Side-chain substitutions in a nanobody modelled against a Chloroflexota tetratricopeptide repeat protein

The target was a tetratricopeptide repeat protein from Chloroflexota, or possibly one domain of it, with the sequence: MYDSNLTHEEREKFIRLCQAAQASVRAGNLTEARLYYRVAVQLHPYSSSVWLALAKIASTVADQQVALENVLSINPRHPEARQLLADLMTSGGSSPA

The starting binder was a nanobody (VHH) of 117 residues, with the sequence: QVQLVESGGGLVQPGGSLRLSCAASRSISILRIMGWYRQAPGKERESVASHDGFLSTKYADSVKGRFTISRDNAKNTVYLQMNSLKPEDTAVYYCTTENPVRRERSWGQGTQVTVSS

The two are predicted to dock like this:
Amino acid sequence: MYDSNLTHEEREKFIRLCQAAQASVRAGNLTEARLYYRVAVQLHPYSSSVWLALAKIASTVADQQVALENVLSINPRHPEARQLLADLMTSGGSSPA
Amino acid sequence: QVQLVESGGGLVQPGGSLRLSCAASRSISILRIMGWYRQAPGKERESVASHDGFLSTKYADSVKGRFTISRDNAKNTVYLQMNSLKPEDTAVYYCTTENPVRRERSWGQGTQVTVSS
Repeated sequence: MYDSNLTHEEREKFIRLCQAAQASVRAGNLTEARLYYRVAVQLHPYSSSVWLALAKIASTVADQQVALENVLSINPRHPEARQLLADLMTSGGSSPA
Repeated sequence: QVQLVESGGGLVQPGGSLRLSCAASRSISILRIMGWYRQAPGKERESVASHDGFLSTKYADSVKGRFTISRDNAKNTVYLQMNSLKPEDTAVYYCTTENPVRRERSWGQGTQVTVSS
């Protein structure tokens, strides 16, 4: 259990980072959005919603796969992450070569 | 499955410097943590430095100010610059990669660093 001790200030920073990331996505600034979400998961690594957001804007298949696997490690029954990972695997995604 | 290969170890005098390299056999996601551990004879393996692929680096207190981890994602390589080396830095140094949620680690084979006059 890695995230049970967030301070009020850390939680407020986490919320602001997620809001900034969402605004960056809406503006089409995906590089900036990824930066904000990366800082957010540094503060709160057990947020399945932030890992899912990272998966949806990932710039590489490797990053998308890691992010989806992290969602499922936190919430094994997450329906959207399960579907996205299945789609990634069937479209010729992540097999080691 | 990724394989990690360390290089750059050797014998050096106290006060000297070494740069360790760790090459990965395939691309490592920027969402993974890369790190260096070390193990001296008769001691437990201990964390030396870690890099989360973006913003955060962390160091053991015993190496702060002397060691620097850096990461080149384009080359699938992580480095450990070791300056002002002391005899107590003598150890086998291991490169690692770690999933930040599961905390499962993969390890390299290690490279020997010996600091001796």

The site was mostly helical. In the starting model, the binder's CDR1 lay against target residues R38, W51, A62, D63 and V66, with hydrogen bonds to D63 from S29 and from the backbone of I30. F54 of CDR2 rested on the target's L35 and R38. CDR3 covered W51, N70, S73, I74 and the loop residue Y46 of the target.

All structures and outcomes were computed, so statements about binding describe the predicted interface and were never checked by experiment. Residues are numbered sequentially along each chain, without an antibody numbering scheme. Every substitution was made in the binder, and each mutant was built from and compared with the baseline, meaning the best design up to that point.

(1) N99Y, in CDR3, had a negative predicted effect. The binder's asparagine had formed a hydrogen bond with the target's N70, and with tyrosine in its place the nanobody could not be positioned reliably. Two amides can pair at short range, whereas tyrosine carries its hydroxyl at the end of a large ring and was probably unable to reproduce that geometry.

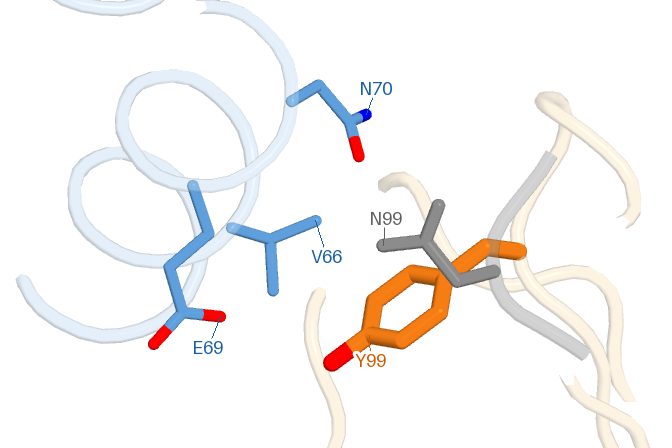
N99Y beside target residues V66, E69 and N70, with the old side chain in gray, the new one in orange and the target's residues in blue. The close-ups each come from a single predicted structure, whose polar contacts are dashed; some don't hold up in repeat predictions, and the text doesn't count them.

(2) S56H + V101Y scored far below the baseline. S56 of CDR2 had only grazed the target's Q42, but V101 of CDR3 had nestled among Y46, W51, N70 and I74. The mutant gave no dependable model of the complex. A tyrosine may have been too large for the space that valine filled, although a contribution from the histidine could not be excluded.

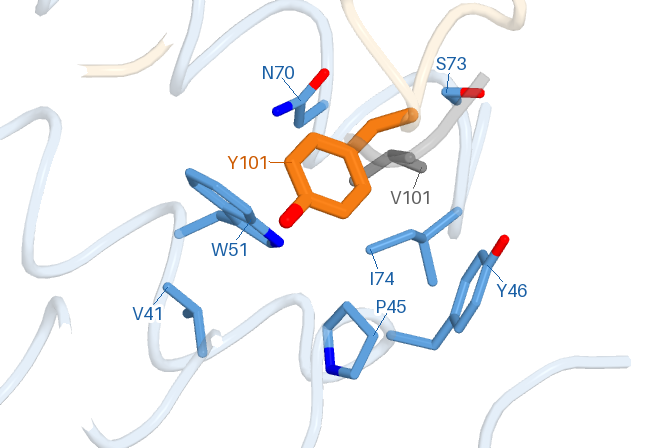
V101Y, overlaid on the baseline pose, among target residues including Y46, W51, N70 and I74.

(3) With F54Y + N99S, the modelled interaction became much weaker. The binder's F54 had lain against L35 and R38 of the target, and N99 had bonded to N70; the mutant's placement was too uncertain to assign new contacts. Tyrosine adds a polar hydroxyl to a packing ring, and serine has less reach than asparagine. Either change could have been responsible.

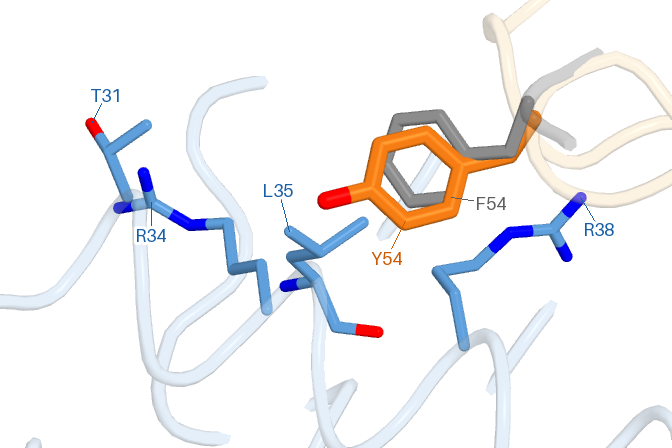
F54Y, overlaid on the baseline pose, near target residues T31, R34, L35 and R38.

(4) R103H, in CDR3, had a strongly negative predicted effect. The arginine had made only marginal contact with the target's Y46, yet its replacement left the nanobody without a credible binding position. The contacts did not explain this result. An influence on the shape or charge of CDR3 was possible, but remained conjecture.

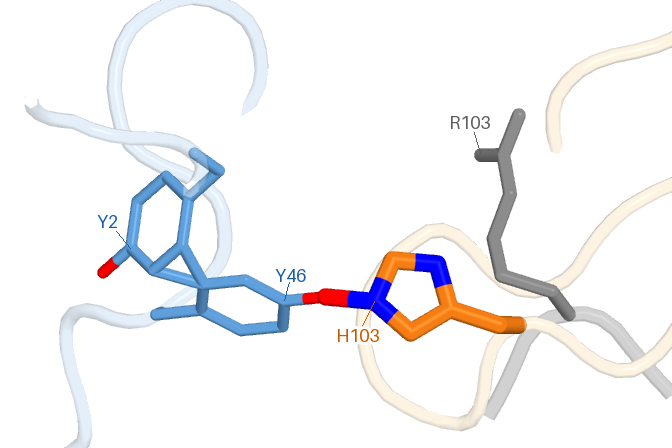
R103H near target residues Y2 and Y46.

(5) I30Q + G53R scored below the baseline. I30 of CDR1 had bonded to the target's D63 through its backbone, and G53 of CDR2 had just reached R38. No reliable arrangement emerged for the mutant. Glutamine could in principle retain a backbone bond, while replacing glycine with arginine brought bulk and positive charge close to a target arginine. That made G53R a plausible cause, though the two were not separated.

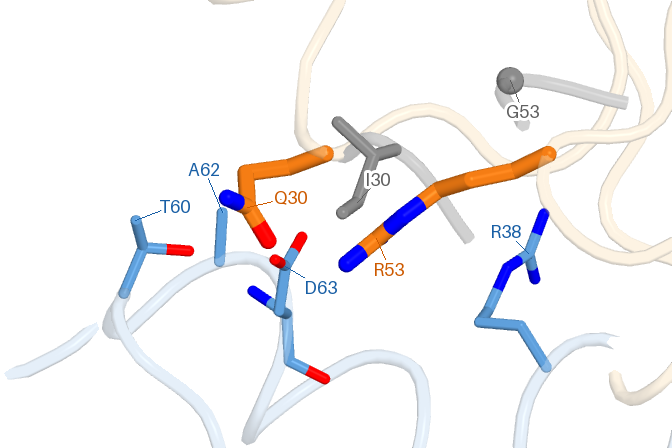
I30Q + G53R, overlaid on the baseline pose, with target residues R38, T60, A62 and D63.

(6) N99E + R103T, both in CDR3, made the modelled interaction much weaker. These substitutions replaced the hydrogen-bond partner of the target's N70 and the arginine at the edge of Y46, and the complex could no longer be modelled with confidence. Glutamate is longer than asparagine and lacks its donor group. Since both positions had already proved sensitive individually, the loss could not be assigned to one.

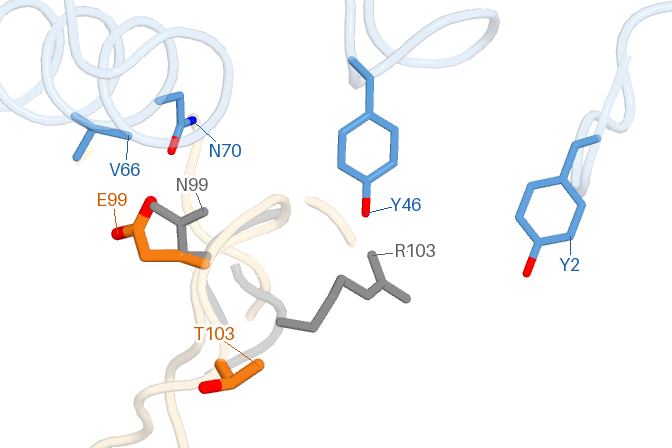
N99E + R103T with target residues Y2, Y46, V66 and N70.

(7) L31F + R32K, in CDR1, scored far above the baseline and was carried forward. The binder's L31 had contacted R38, W51, D63 and V66 of the target. Phenylalanine kept these partners and also reached L54 and A67, while lysine at position 32 skimmed V66 much as arginine had. Elsewhere in the binder, I30 began to pack against D63 and P100 lost its contact with W51. The broad ring appeared to fill a largely hydrophobic recess more completely than leucine, which made L31F the likelier source of the gain, although it was not tested alone.

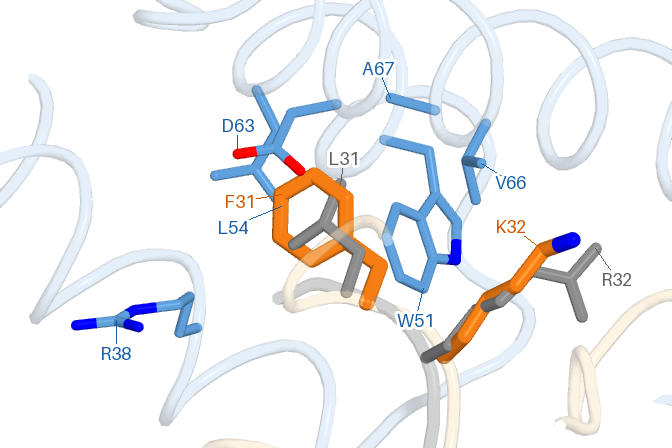
L31F + R32K with target residues R38, W51, L54, D63, V66 and A67.

(8) For N99D + V101I, the predicted effect was strongly negative. The baseline's hydrogen bond to the target's N70 and its packing around Y46, W51 and I74 gave way to an uncertain pose. Both CDR3 substitutions looked conservative. Aspartate, however, trades a neutral amide for a charge near the target's E69, and isoleucine adds a carbon that may not have fitted. Their separate effects were unknown.

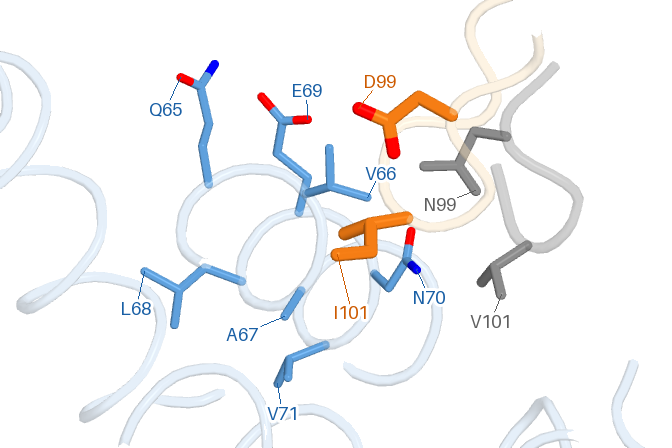
N99D + V101I, overlaid on the baseline pose, beside the target stretch from Q65 to V71.

(9) K32E strengthened the modelled interaction, and the mutant became the new baseline, retaining F31. Lysine at this CDR1 position had only brushed the target's V66, whereas glutamate packed against it. Valine offers no partner for a charge, so the benefit may have come from a better fit of the glutamate's methylene groups. The charge reversal could also have mattered, but no salt bridge from E32 appeared to support that idea.

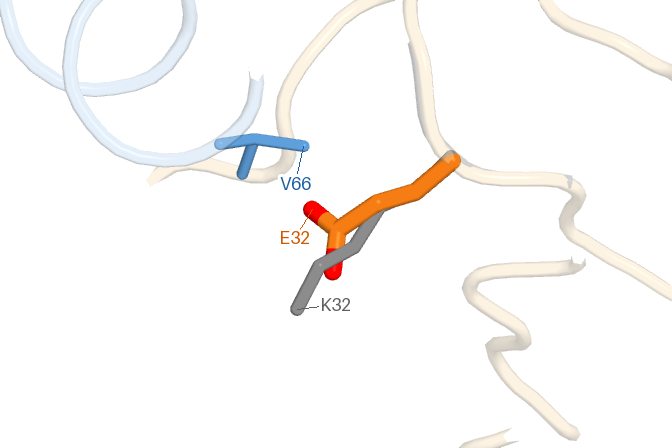
K32E next to target residue V66.

(10) S27V + V101A scored far below the baseline. In CDR1, valine turned a glancing contact with the target's A62 into proper packing. In CDR3, alanine kept W51 and N70 but no longer reached Y46 or I74. The binder's R102 gained contact with N70, and its F54 lost V39. The likeliest reading was that removing valine's methyl groups at position 101 left a hydrophobic space underfilled, with the added contacts failing to compensate.

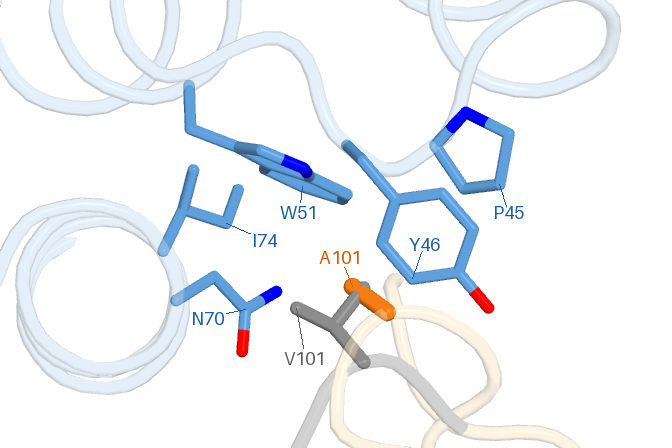
V101A among target residues P45, Y46, W51, N70 and I74.

(11) The modelled interaction was much weaker with F31L + N99L, and the nanobody's position became uncertain. The first substitution withdrew the ring that had reached the target's L54 and A67. The second replaced the amide bonded to N70 with a side chain of similar size that cannot form hydrogen bonds. Leucine at position 31 had supported a defined complex in the starting design, which pointed to N99L for the lost pose, though both may have contributed to the decline.

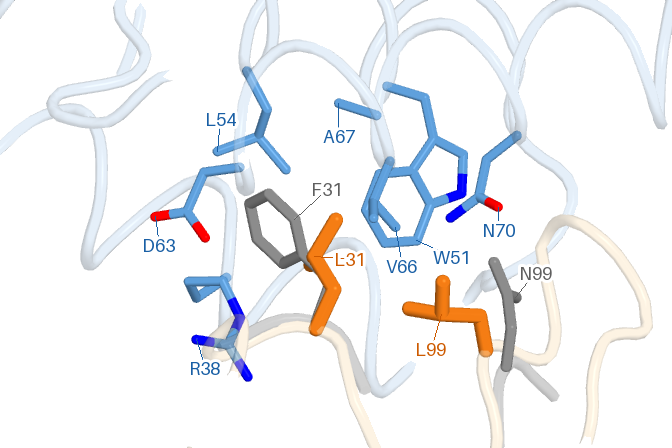
F31L + N99L, overlaid on the baseline pose, with target residues including W51, L54, A67 and N70.

(12) F54L + V101S had a negative predicted effect. By this stage the binder's F54 covered L35, R38, V39 and Q42 of the target; leucine touched only R34 and R38. Serine at position 101 formed hydrogen bonds to W51 and the backbone of P45 and stayed against W51 and N70, but gave up Y46 and I74. Among the other binder residues, D52 gained a salt bridge to R38 and R102 gained contact with N70, while I30 lost its backbone bond and packing with R38, and F31 lost V66. The new polar interactions apparently did not repay the lost packing.

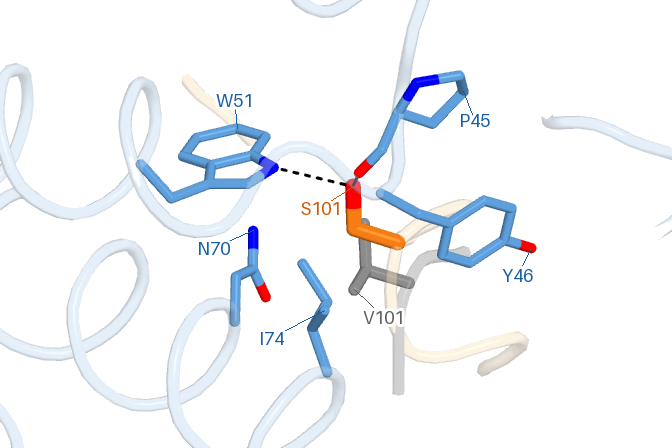
V101S, from the double mutant, among target residues P45, Y46, W51, N70 and I74.

(13) F31M scored far below the baseline. Methionine retained the target's W51, L54 and D63 but lost R38, V66 and A67, and the binder's P100 returned to W51. As a single substitution, this showed that hydrophobic character alone was insufficient at position 31. A narrow, flexible chain presumably could not span the recess as the flat, rigid ring had.

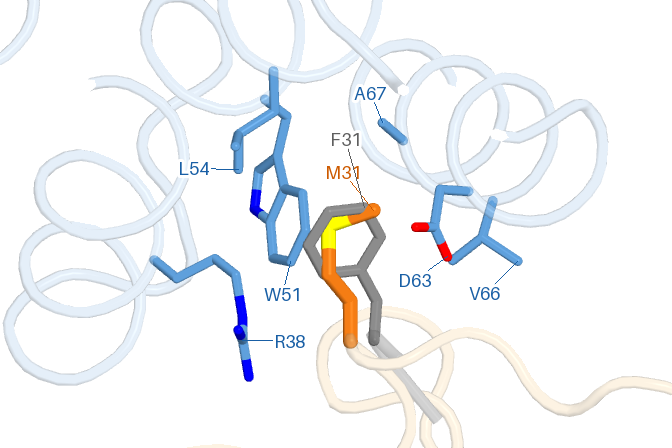
F31M with target residues R38, W51, L54, D63, V66 and A67.

(14) S29L, in CDR1, weakened the modelled interaction greatly. Serine had sat against the target's A62, D63 and V66 and formed a hydrogen bond to D63, and the leucine mutant yielded no trustworthy pose. The substitution removed a hydroxyl and added bulk at a close approach to the helix, so either a lost bond or crowding could have explained it.

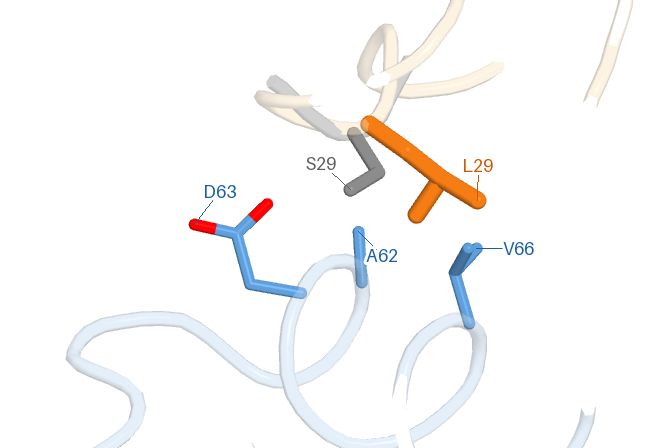
S29L, overlaid on the baseline pose, near target residues A62, D63 and V66.

(15) R102S, in CDR3, scored about level with the baseline and was not adopted. The arginine had lain against the target's E69 and S73 and formed a salt bridge with E69, whereas serine kept only a faint contact with S73. The salt bridge thus seemed to contribute little, perhaps because water competes effectively for charged groups at the rim of an interface.

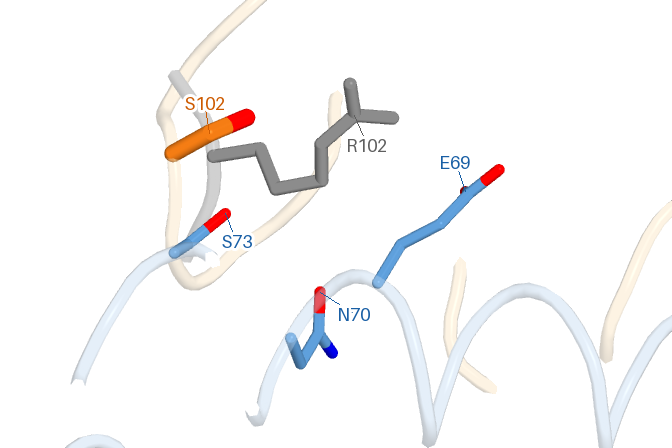
R102S near target residues E69, N70 and S73.

(16) V101S on its own had a strongly negative predicted effect. Serine again bonded to the backbone of the target's P45 and kept W51 and N70, while losing Y46 and I74. The binder's F31 also lost A67, and its F54 lost V39. A hydrogen bond was evidently a poor exchange for valine's nonpolar packing. The decline was larger than in mutant 12, suggesting that F54L had partly offset it there, possibly through a rearrangement that allowed the salt bridge between the binder's D52 and the target's R38.

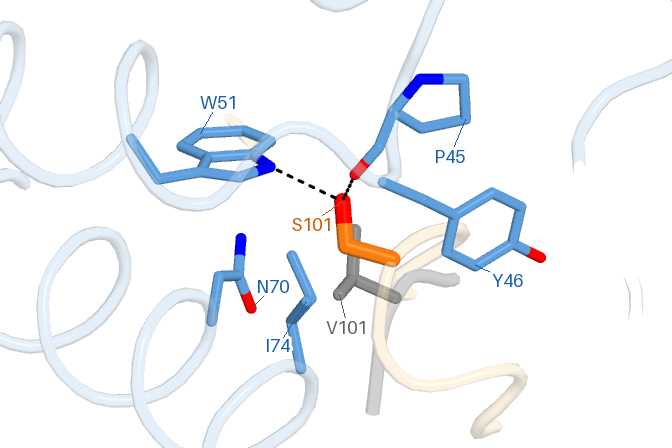
V101S as a single substitution among target residues P45, Y46, W51, N70 and I74.

(17) F31W + N99P scored far below the baseline. Neither the binder's packing in the recess by W51 and L54 nor its bond to N70 could be followed into the mutant, whose pose was unreliable. Tryptophan may have exceeded the space available, while proline removes the amide and restricts the backbone of CDR3. Given the other results at position 99, this pair did not establish whether tryptophan alone would fit.

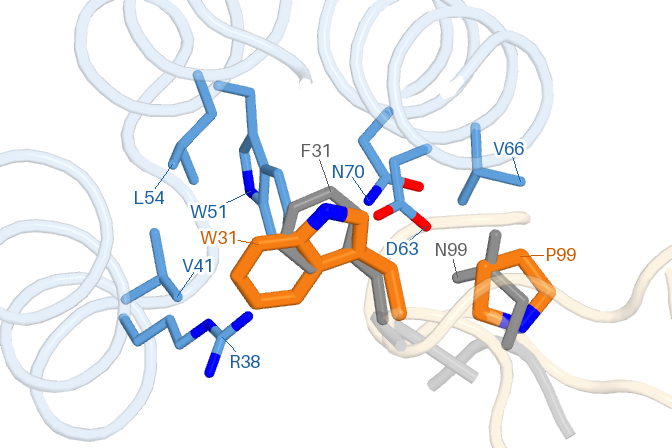
F31W + N99P with target residues including R38, W51, L54, V66 and N70.

(18) S29A left the modelled interaction much weaker. Alanine remained against the target's D63 and V66 but lost A62 and the hydrogen bond to D63. The binder's I30 also lost its backbone bond to R38, while P100 regained W51. Because alanine is smaller than serine, crowding could not account for this decline. Together with S29L, the result suggested that the hydroxyl helped to hold CDR1 in position.

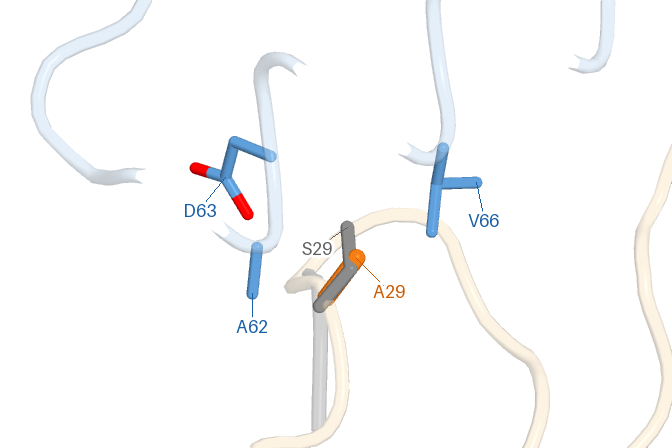
S29A near target residues A62, D63 and V66.

The best design overall was mutant 9, which differed from the start by L31F + R32E, scored far above it and had a confidently predicted interface. Its sequence was: QVQLVESGGGLVQPGGSLRLSCAASRSISIFEIMGWYRQAPGKERESVASHDGFLSTKYADSVKGRFTISRDNAKNTVYLQMNSLKPEDTAVYYCTTENPVRRERSWGQGTQVTVSS

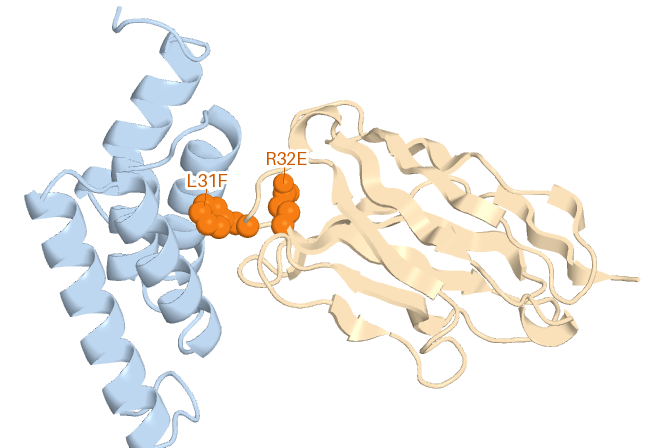
The whole final complex, with the target in pale blue, the binder in pale orange and the side chains that differ from the start as orange spheres.

The predictions favored a binder that filled two largely hydrophobic spaces on either side of the target's W51. At binder position 31, phenylalanine best suited the recess lined by R38, L54, V66 and A67, and methionine was a poor substitute. At position 101, valine suited the space bounded by Y46, N70 and I74. Serine was clearly disfavored there, and alanine, isoleucine and tyrosine all fared badly, although only in double mutants. Glutamate was preferred to lysine at position 32, against the target's V66.

Precise polar contacts accompanied this packing. The models favored serine at binder position 29 for the target's D63, and asparagine at position 99 for N70; every mutant that replaced N99 lost its defined pose. In the final model, the binder's I30 backbone also bonded to R38 and D63, its D52 bonded to Q42, and its F54 covered L35, R38, V39 and Q42, although none of these three was varied alone. The binder's R102 could be replaced by serine despite its salt bridge, whereas R103 appeared worth keeping despite its slight contact. Above all, the predictions argued against removing the polar groups at positions 29 and 99 or sacrificing the close nonpolar fit at positions 31 and 101.